# Reading a minibinder interface on LpxA

The target was acyl-[acyl-carrier-protein]--UDP-N-acetylglucosamine O-acyltransferase (LpxA) from Pseudomonadota, which begins lipid A synthesis. All structures and binding effects described here were computed, not measured.

Target sequence: MIDAHALIDPQAELDSNVDIGPYSIIGANVQIAAGTWIGPHVVIKGPTRIGSDNKIYQFASLGEDPQDKKYGGEPGTRLEIGDRNVIREYCTMNRGTVQGGGVTHIGDDNWIMAYTHFAHDCQVGNQTIFANGASLAGHVRIEDYVILGGFTLVHQFCVMGTHSFSGAGSVIFKDVPPFVTVWGNRAEAYGINKEGLRRCGFNADTIRALHQAYKVIYKQNLTIEQAIEELKNLSQQYEEVRQLTTFLQQSTRGIVR

Starting binder: MDKTVKKILDKLIEKAEERGILSEEMIEKLERLAEDVREDGEDRTDDQQIEIGVNKFEMYFGQ

The two are predicted to dock like this:
């Protein structure tokens, strides 16, 4: 049901069973797939694609221009949002920039609490949780299953590795490896996220291997290159350790310690 | 029981009681969480370890 007080641009494309509450504004070049629910007082600007079965709460602002003062209105930049996300009140998600590849992307099954911010060119995976006030600067990558505690701030170009966890109020200036818990300003590493791993069905042997890998990386005064070499045999035995060592090889900003 | 584990656990039990979700099953889960935090945080202060434990409690149990 589309409320009579919603303002829908004629060029917006709305699939079946889309609900839109009163006083929401849906701009041109917005596509919304079936089953998505949009509350009242939501502003969605295009170009933006929103998948199926999302819930988007009042006062969200989706698809607005990048906040970078150097953004000059370049056409062709967009926002992409996948399926089954919950996006709570006062969330802001900006479109990408031409220099950053043109797209800000949010995947599927994410739980995104109030007052969160997604700057231009962020790439967010699936099954993440953003607690209240968590904010991403430009070009941030958030992998699947990441949990950001309330009011976590992630510096631009940083990567949060899969299954990582930040405590409330963390300020993150470097990459966070997969499976690692971080907290503080400036954030420091506090082991692996064992509780999250158990909830995702990781067996005890894998968790022990990841804990051993953490100790090699953080507790033995090794360089990253030395840590990767030390973990060579373990990474051959456990795919999850290999995910971790691959992340280390690809990190250009260094890791949170 | 390690003294630091006990401090973390006592705080987690307090939080669970405040939310009305304390049970024998919950205590077992909280004890495991406290032990995990202690193991990974042994070079941190007790207060730092407690704070991480509370953060994980809030995100995983305190919905």
């Amino acid at each position: 049901m589309i409320d009579a007080h919603a303002l829908i641009d004629p060029q917006a494309e709305l699939d079946s069973n889309v609900d839109i509450g009163p006083y929401s504004i849906i701009g041109a070049n917005v596509q919304i797939a079936a089953g998505t629910w949009i509350g009242p007082h939501v502003v969605i600007k295009g170009p933006t694609r929103i998948g199926s079965d999302n819930k988007i709460y009042q006062f969200a602002s989706l698809g607005e221009d990048p906040q970078d003062k150097k953004y000059g209105g370049e056409p062709g930049t967009r926002l992409e949002i996948g399926d089954r996300n919950v996006i709570r009140e006062y969330c802001t998600m900006n479109r990408g920039t031409v220099q950053g590849g043109g797209v800000t992307h949010i995947g599927d099954d994410n739980w995104i609490m109030a007052y969160t911010h997604f700057a231009h060119d962020c790439q967010v995976g699936n099954q993440t949780i953003f607690a209240n006030g968590a904010s991403l600067a430009g070009h941030v990558r958030i992998e699947d299953y990441v949990i950001l505690g309330g009011f976590t701030l992630v510096h631009q170009f940083c990567v949060m590795g899969t299954h990582s966890f930040s405590g409330a109020g963390s300020v993150i200036f470097k990459d966070v490896p997969p499976f690692v818990t971080v907290w503080g300003n400036r954030a420091e590493a506090y082991g692996i996220n064992k509780e999250g791993l158990r909830r995702c069905g990781f067996n005890a042997d894998t968790i022990r291997a990841l804990h051993q890998a953490y100790k090699v990386i953080y507790k033995q005064n090794l360089t990253i290159e030395q840590a990767i070499e030390e973990l060579k045999n373990l990474s051959q035995q456990y795919e999850e350790v290999r995910q971790l060592t691959t992340f280390l090889q690809q990190s250009t900003r260094g890791i949170v310690r | 029981m390690d003294k630091t584990v006990k401090k973390i656990l006592d705080k987690l039990i307090e939080k669970a009681e405040e939310r009305g979700i304390l049970s024998e099953e919950m205590i077992e889960k909280l004890e495991r969480l406290a032990e995990d935090v202690r193991e990974d945080g042994e070079d941190r202060t007790d207060d730092q370890q407690i704070e991480i434990g509370v953060n994980k409690f809030e995100m995983y149990f305190g919905q």

The 63-residue binder met the target with its second and third helices and the loop between them. Helix 2 faced the target's charged Lys194 and Arg198, the loop reached Glu188 and Lys219, and helix 3 lay across Trp183, Tyr190, Phe165 and Ile147. Every mutation below is in the binder, and residues numbered above 100 belong to the target. Each mutant was compared with the working design, the best one up to that point.

## Mutant 1

Three mutations fell in helix 3: glutamine 48 to arginine, asparagine 55 to arginine and methionine 59 to lysine. Gln48 had grazed the target's Trp183 and Tyr190, Asn55 had touched Gly167 and hydrogen-bonded to the Ala168 backbone, and Met59 had rested on Ala131, Ile147 and Phe165.

The combination was predicted to be severely damaging, and no reliable pose emerged. Placing positive charges against a largely nonpolar surface may have been costly.

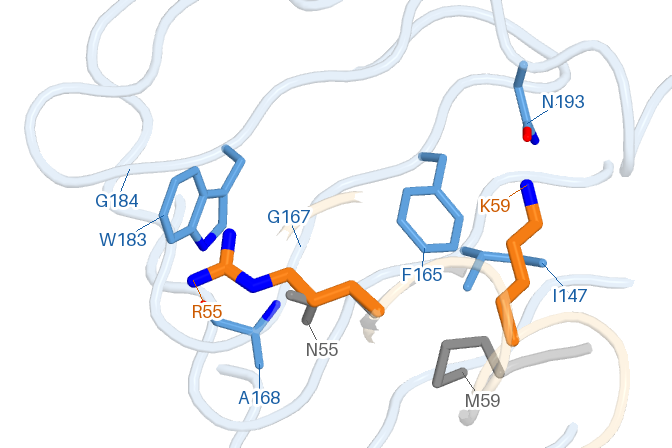
Methionine 59 to lysine and asparagine 55 to arginine near the target's Ile147, Phe165 and Ala168, with old side chains gray, new ones orange and target residues blue. In every panel, a dashed line is a polar contact in that particular model; only those that persist from model to model count as bonds in the text.

## Mutant 2

This mutant changed leucine 33 to histidine, aspartate 36 to glutamate and arginine 44 to alanine. Leu33 had brushed the target's Glu195, and Asp36 had paired with Arg198. Arg44 had formed a salt bridge with Glu188, bonded to the Ala189 backbone and leaned on Tyr190.

The calculation disfavored it. His33 and Glu36 kept their predecessors' contacts, but Ala44 reached only Tyr190, and the binder's Asp40 lost a hydrogen bond to His211. Alanine may have covered too little surface.

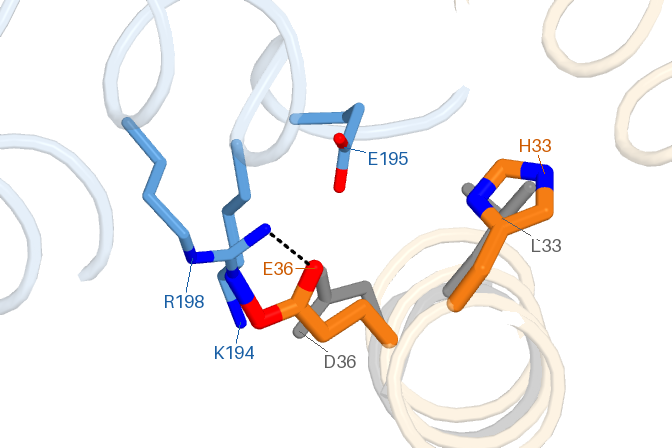
Aspartate 36 to glutamate and leucine 33 to histidine beside the target's Lys194, Glu195 and Arg198.

## Mutant 3

The mutations were glutamine 48 to glutamate and isoleucine 52 to methionine. Both old residues lay by the target's Trp183 and Tyr190, with Ile52 in closer contact.

The pair was predicted to be beneficial and entered the working design. Met52 kept both rings and added Thr181, while Glu48 only skimmed Tyr190 and Asp40 lost its bond to His211. Methionine's longer reach plausibly improved packing, although neither mutation was tested alone.

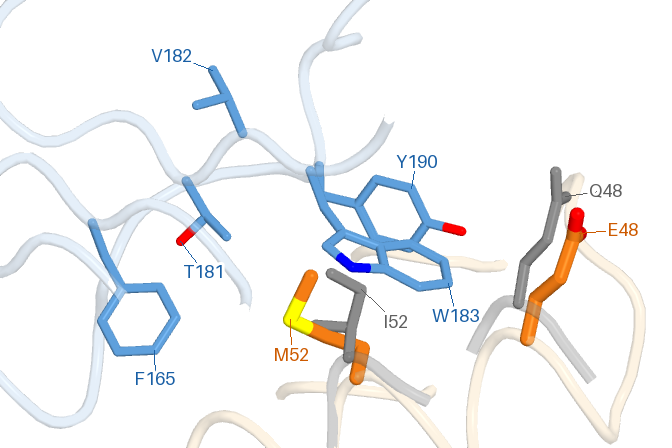
Isoleucine 52 to methionine and glutamine 48 to glutamate by the target's Thr181, Trp183 and Tyr190.

## Mutant 4

Next came glutamate 51 to lysine, methionine 52 to glutamate and phenylalanine 61 to alanine. Glu51 had lain against the target's Trp183, Met52 against Thr181, Trp183 and Tyr190, and Phe61 against Glu195.

These were predicted to be strongly deleterious, leaving the binder without a dependable placement. A carboxylate between aromatic rings was one likely liability, and removing the Phe61 ring another.

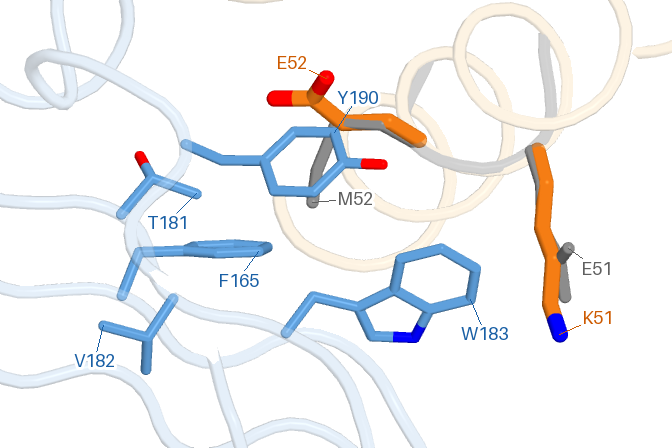
Methionine 52 to glutamate and glutamate 51 to lysine near the target's Thr181, Trp183 and Tyr190.

## Mutant 5

This mutant combined glutamate 39 to glutamine with phenylalanine 61 to aspartate. Glu39 had paired with the target's Lys194 and touched His211, while Phe61 had contacted Glu195.

The calculation heavily disfavored the pair and gave no trustworthy complex. Glutamine cannot make a salt bridge, and Asp61 may have been repelled by Glu195.

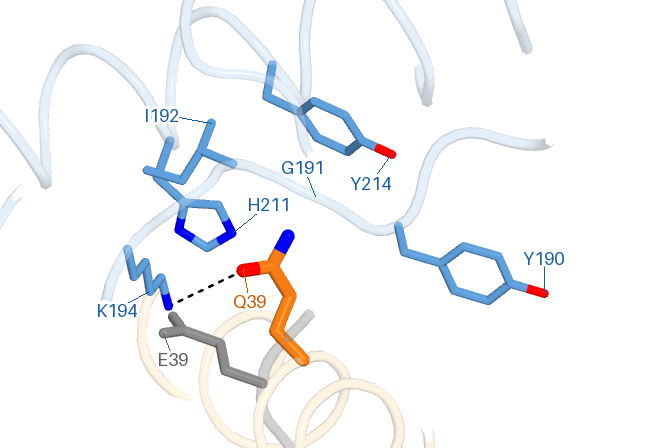
Glutamate 39 to glutamine near the target's Lys194 and His211.

## Mutant 6

The mutations were aspartate 43 to serine, arginine 44 to lysine and methionine 59 to glutamine. Asp43 had paired with the target's Lys219, Arg44 had engaged Glu188, Ala189 and Tyr190, and Met59 had covered Ala131, Ile147 and Phe165.

The set was predicted to be damaging. Ser43 made no lasting contact, Lys44 lost the Ala189 bond, and Asp40 no longer paired with Lys194. Gln59 placed a polar amide among Ile129, Ile147 and Phe165. Any of these could have contributed.

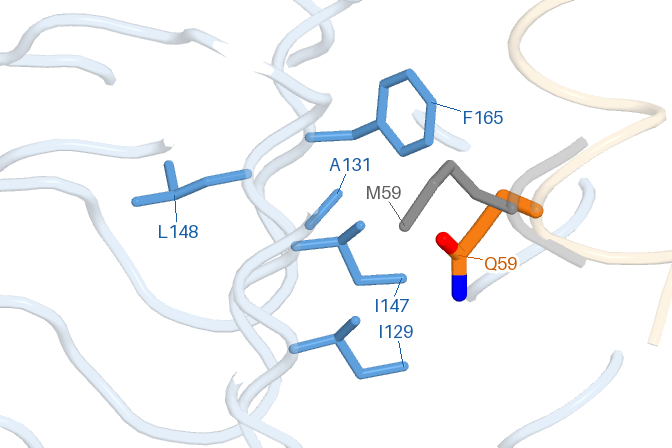
Methionine 59 to glutamine among the target's Ile129, Ala131, Ile147 and Phe165.

## Mutant 7

A single mutation changed arginine 44 to tryptophan. This loop arginine had held the target's Glu188 and the Ala189 backbone while resting on Tyr190.

It was predicted to be advantageous and was carried forward. Trp44 gave up the salt bridge and hydrogen bond but packed against Trp183, Glu188 and Tyr190. Broad ring contact apparently suited this aromatic patch better than a charge pair.

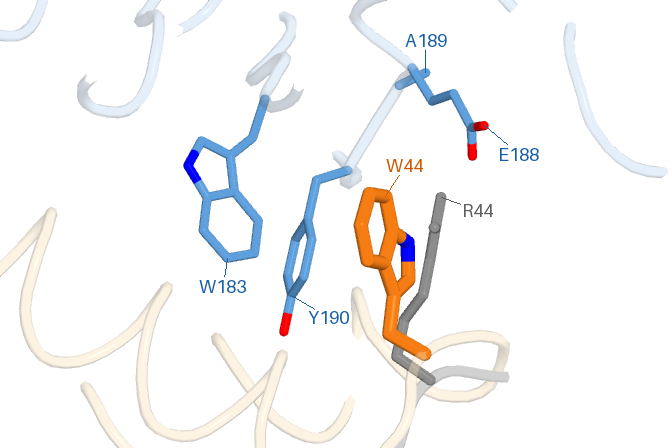
Arginine 44 to tryptophan beside the target's Trp183, Glu188 and Tyr190.

## Mutant 8

This mutant carried aspartate 36 to glutamate, glutamine 49 to leucine and lysine 56 to arginine. Asp36 had touched the target's Lys194 and paired with Arg198, and Gln49 had grazed Tyr190. Lys56 had lain on Phe165 and hydrogen-bonded to Thr181 and Asn193.

Together they were predicted to be highly deleterious, with no credible pose. Glu36 had preserved its contacts in mutant 2, so suspicion fell more on the other two mutations, without proof.

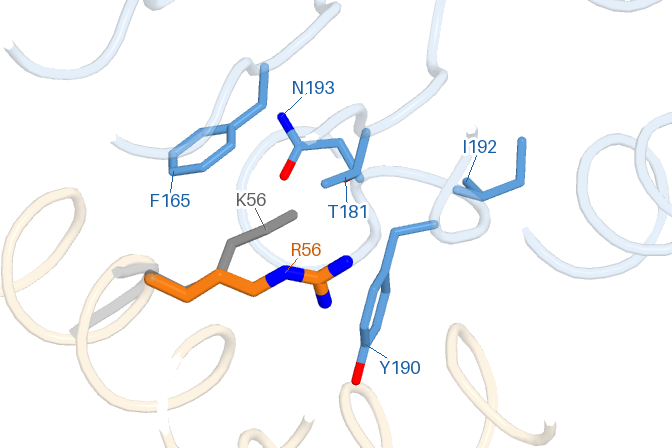
Lysine 56 to arginine near the target's Phe165, Thr181 and Asn193.

## Mutant 9

Here the mutations were glutamate 39 to isoleucine, methionine 52 to phenylalanine and tyrosine 60 to tryptophan. Glu39 had paired with the target's Lys194, and Met52 had covered Thr181, Trp183 and Tyr190. Tyr60 had nestled among Ile147, Phe165, Glu195 and Gly196, bonding to Asn193 and, through its backbone, to Arg199.

The calculation strongly disfavored this mutant and could not place it with confidence. The larger rings may have crowded their sites, while Ile39 removed a charge partner for Lys194.

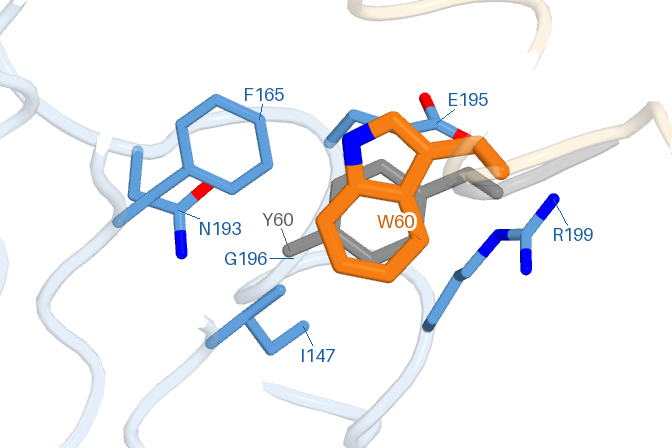
Tyrosine 60 to tryptophan among the target's Ile147, Phe165, Asn193 and Arg199.

## Mutant 10

This mutant brought arginine 32 to glycine, aspartate 40 to arginine and glutamate 48 to arginine. Arg32 had touched the target's Arg198, Asp40 had paired with Lys194 beside Tyr190 and Gly191, and Glu48 had by now settled on Trp183.

The predicted effect was severely damaging, and the pose became uncertain. Arg40 probably clashed in charge with Lys194, and glycine may have loosened helix 2.

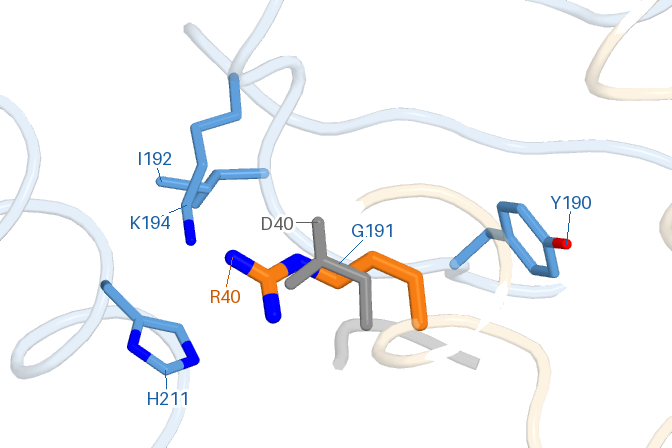
Aspartate 40 to arginine near the target's Tyr190, Gly191 and Lys194.

## Mutant 11

Two mutations came together, aspartate 40 to leucine and lysine 56 to glutamate. Asp40 had been paired with the target's Lys194, while Lys56 had contacted Phe165, Thr181 and Asn193.

They were predicted to be strongly deleterious, and no convincing complex formed. Leucine could not keep the salt bridge, and glutamate probably sat poorly against Phe165.

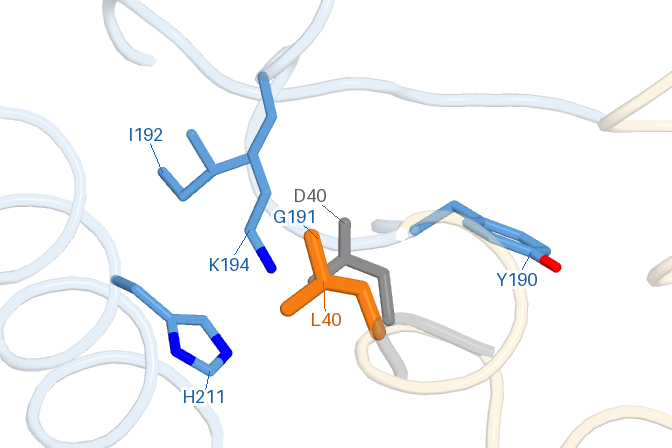
Aspartate 40 to leucine near the target's Tyr190, Gly191 and Lys194.

## Mutant 12

The only mutation was glutamate 39 to arginine, at the residue that had paired with the target's Lys194 and touched His211.

The calculation disfavored it by a wide margin. Arg39 lost both contacts and ended up near the like-charged Arg198. Helix 2 also shifted, with the binder's Arg32 leaving Arg198 and Asp36 leaving Lys194. Together with mutants 5 and 9, this suggested that position 39 needed its negative charge.

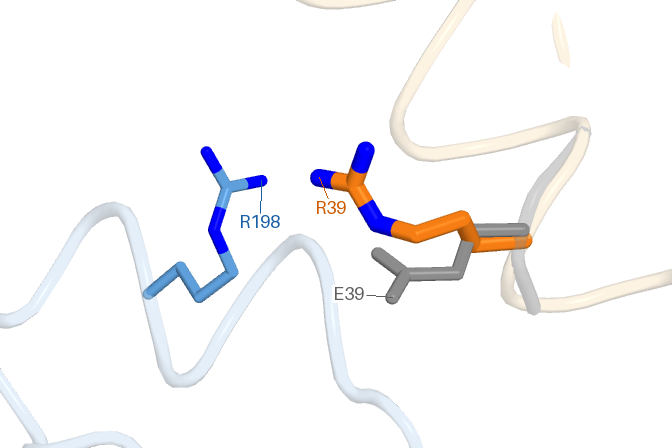
Glutamate 39 to arginine with the target's Arg198.

## Mutant 13

This mutant combined lysine 3 to proline, arginine 32 to glutamine and lysine 56 to phenylalanine. Lys3 had lain away from the interface, Arg32 against the target's Arg198, and Lys56 on Phe165 with bonds to Thr181 and Asn193.

The trio was predicted to be advantageous and became the working design. Pro3 stayed clear of the target, Gln32 still touched Arg198, and Phe56 packed against Phe165, Thr181 and Asn193. Asp40 gained a hydrogen bond to the Ile192 backbone. Relieved repulsion and aromatic packing were both plausible causes, and they could not be separated.

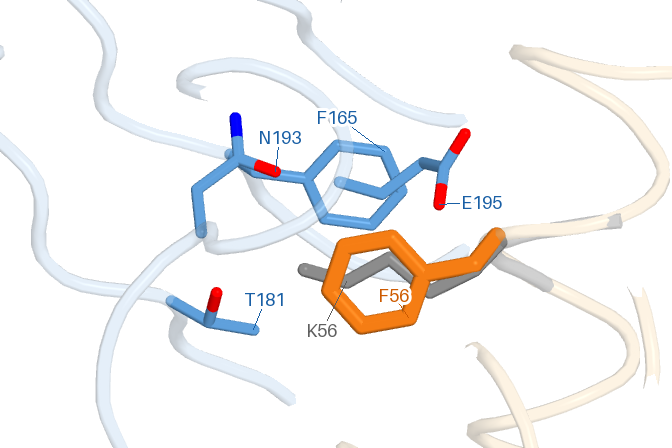
Lysine 56 to phenylalanine beside the target's Phe165, Thr181 and Asn193.

## Mutant 14

The mutations were glycine 41 to lysine and glutamate 48 to aspartate. Gly41, in the loop, had barely reached the target's Tyr190, and Glu48 had rested on Trp183.

The pair was predicted to be very damaging. Asp48 still met Trp183, and Lys41 touched Tyr190 and bonded to its backbone. However, the binder's Val37 lost its backbone bond to Tyr190, and Asp40 came away from Tyr190 and Gly191. Replacing the flexible glycine may have distorted the end of helix 2.

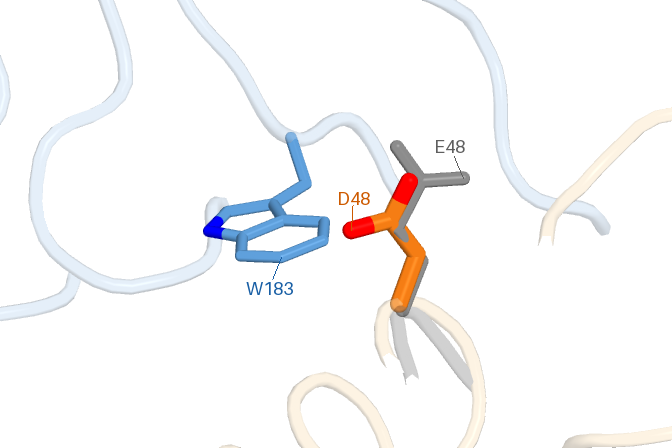
Glutamate 48 to aspartate beside the target's Trp183.

## Mutant 15

Helix 2 received glutamate 31 to leucine and arginine 38 to histidine. Neither old residue had made steady contact with the target.

These were predicted to be neutral and were not kept. The new side chains also stayed off the target, which probably explained the lack of effect.

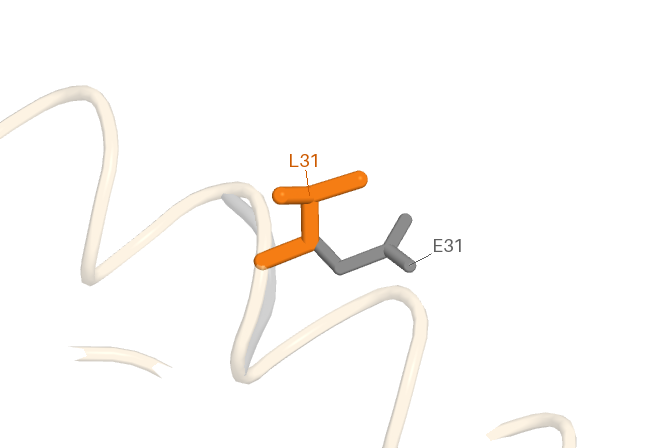
Glutamate 31 to leucine, with no target residue close enough to be drawn.

## Mutant 16

This mutant changed glutamine 49 to asparagine. Gln49 had only brushed the target's Tyr190.

The mutation was predicted to be strongly deleterious. Asn49 made no steady contact, and the binder's Val37 and Asp40 both lost their hold on Tyr190. The glutamine's own slight contact did not explain so large an effect, but it may have helped position its neighbors.

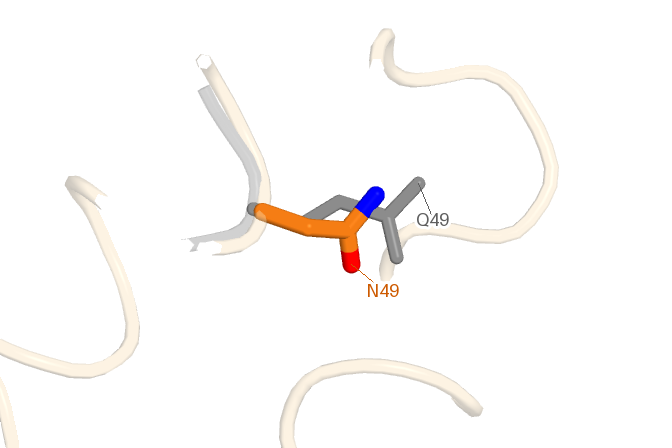
Glutamine 49 to asparagine, with no target residue close enough to be drawn.

## What the target wants

The best design overall was mutant 13, which also carried the mutations of mutants 3 and 7. The calculation favored it far above the start and was confident in its interface.

Final binder: MDPTVKKILDKLIEKAEERGILSEEMIEKLEQLAEDVREDGEDWTDDEQIEMGVNFFEMYFGQ

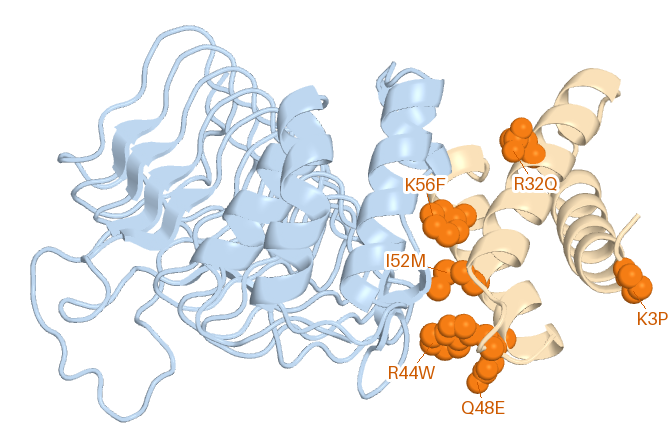
The whole final complex, with the target pale blue, the binder pale orange and side chains that differ from the start as orange spheres.

The predictions favored a binder with an acidic side and a hydrophobic side. On the acidic side, the binder's Asp36 paired with the target's Arg198, Glu39 and Asp40 with Lys194, and Asp43 with Lys219. The best design also had neutral Gln32 beside Arg198.

On the hydrophobic side, the binder's Trp44 and flexible Met52 covered the target's Trp183 and Tyr190, while Phe56, Met59 and Tyr60 gathered around Phe165. Asn55 and Tyr60 added hydrogen bonds. Only tryptophan 44 was shown to be favorable on its own.

The predictions argued most directly against a positive charge at binder position 39 and against shortening Gln49. Evidence from combined mutations also warned against removing the acid at 40, putting charges at 52, 55 or 59, enlarging Tyr60, and replacing Gly41 or Phe61.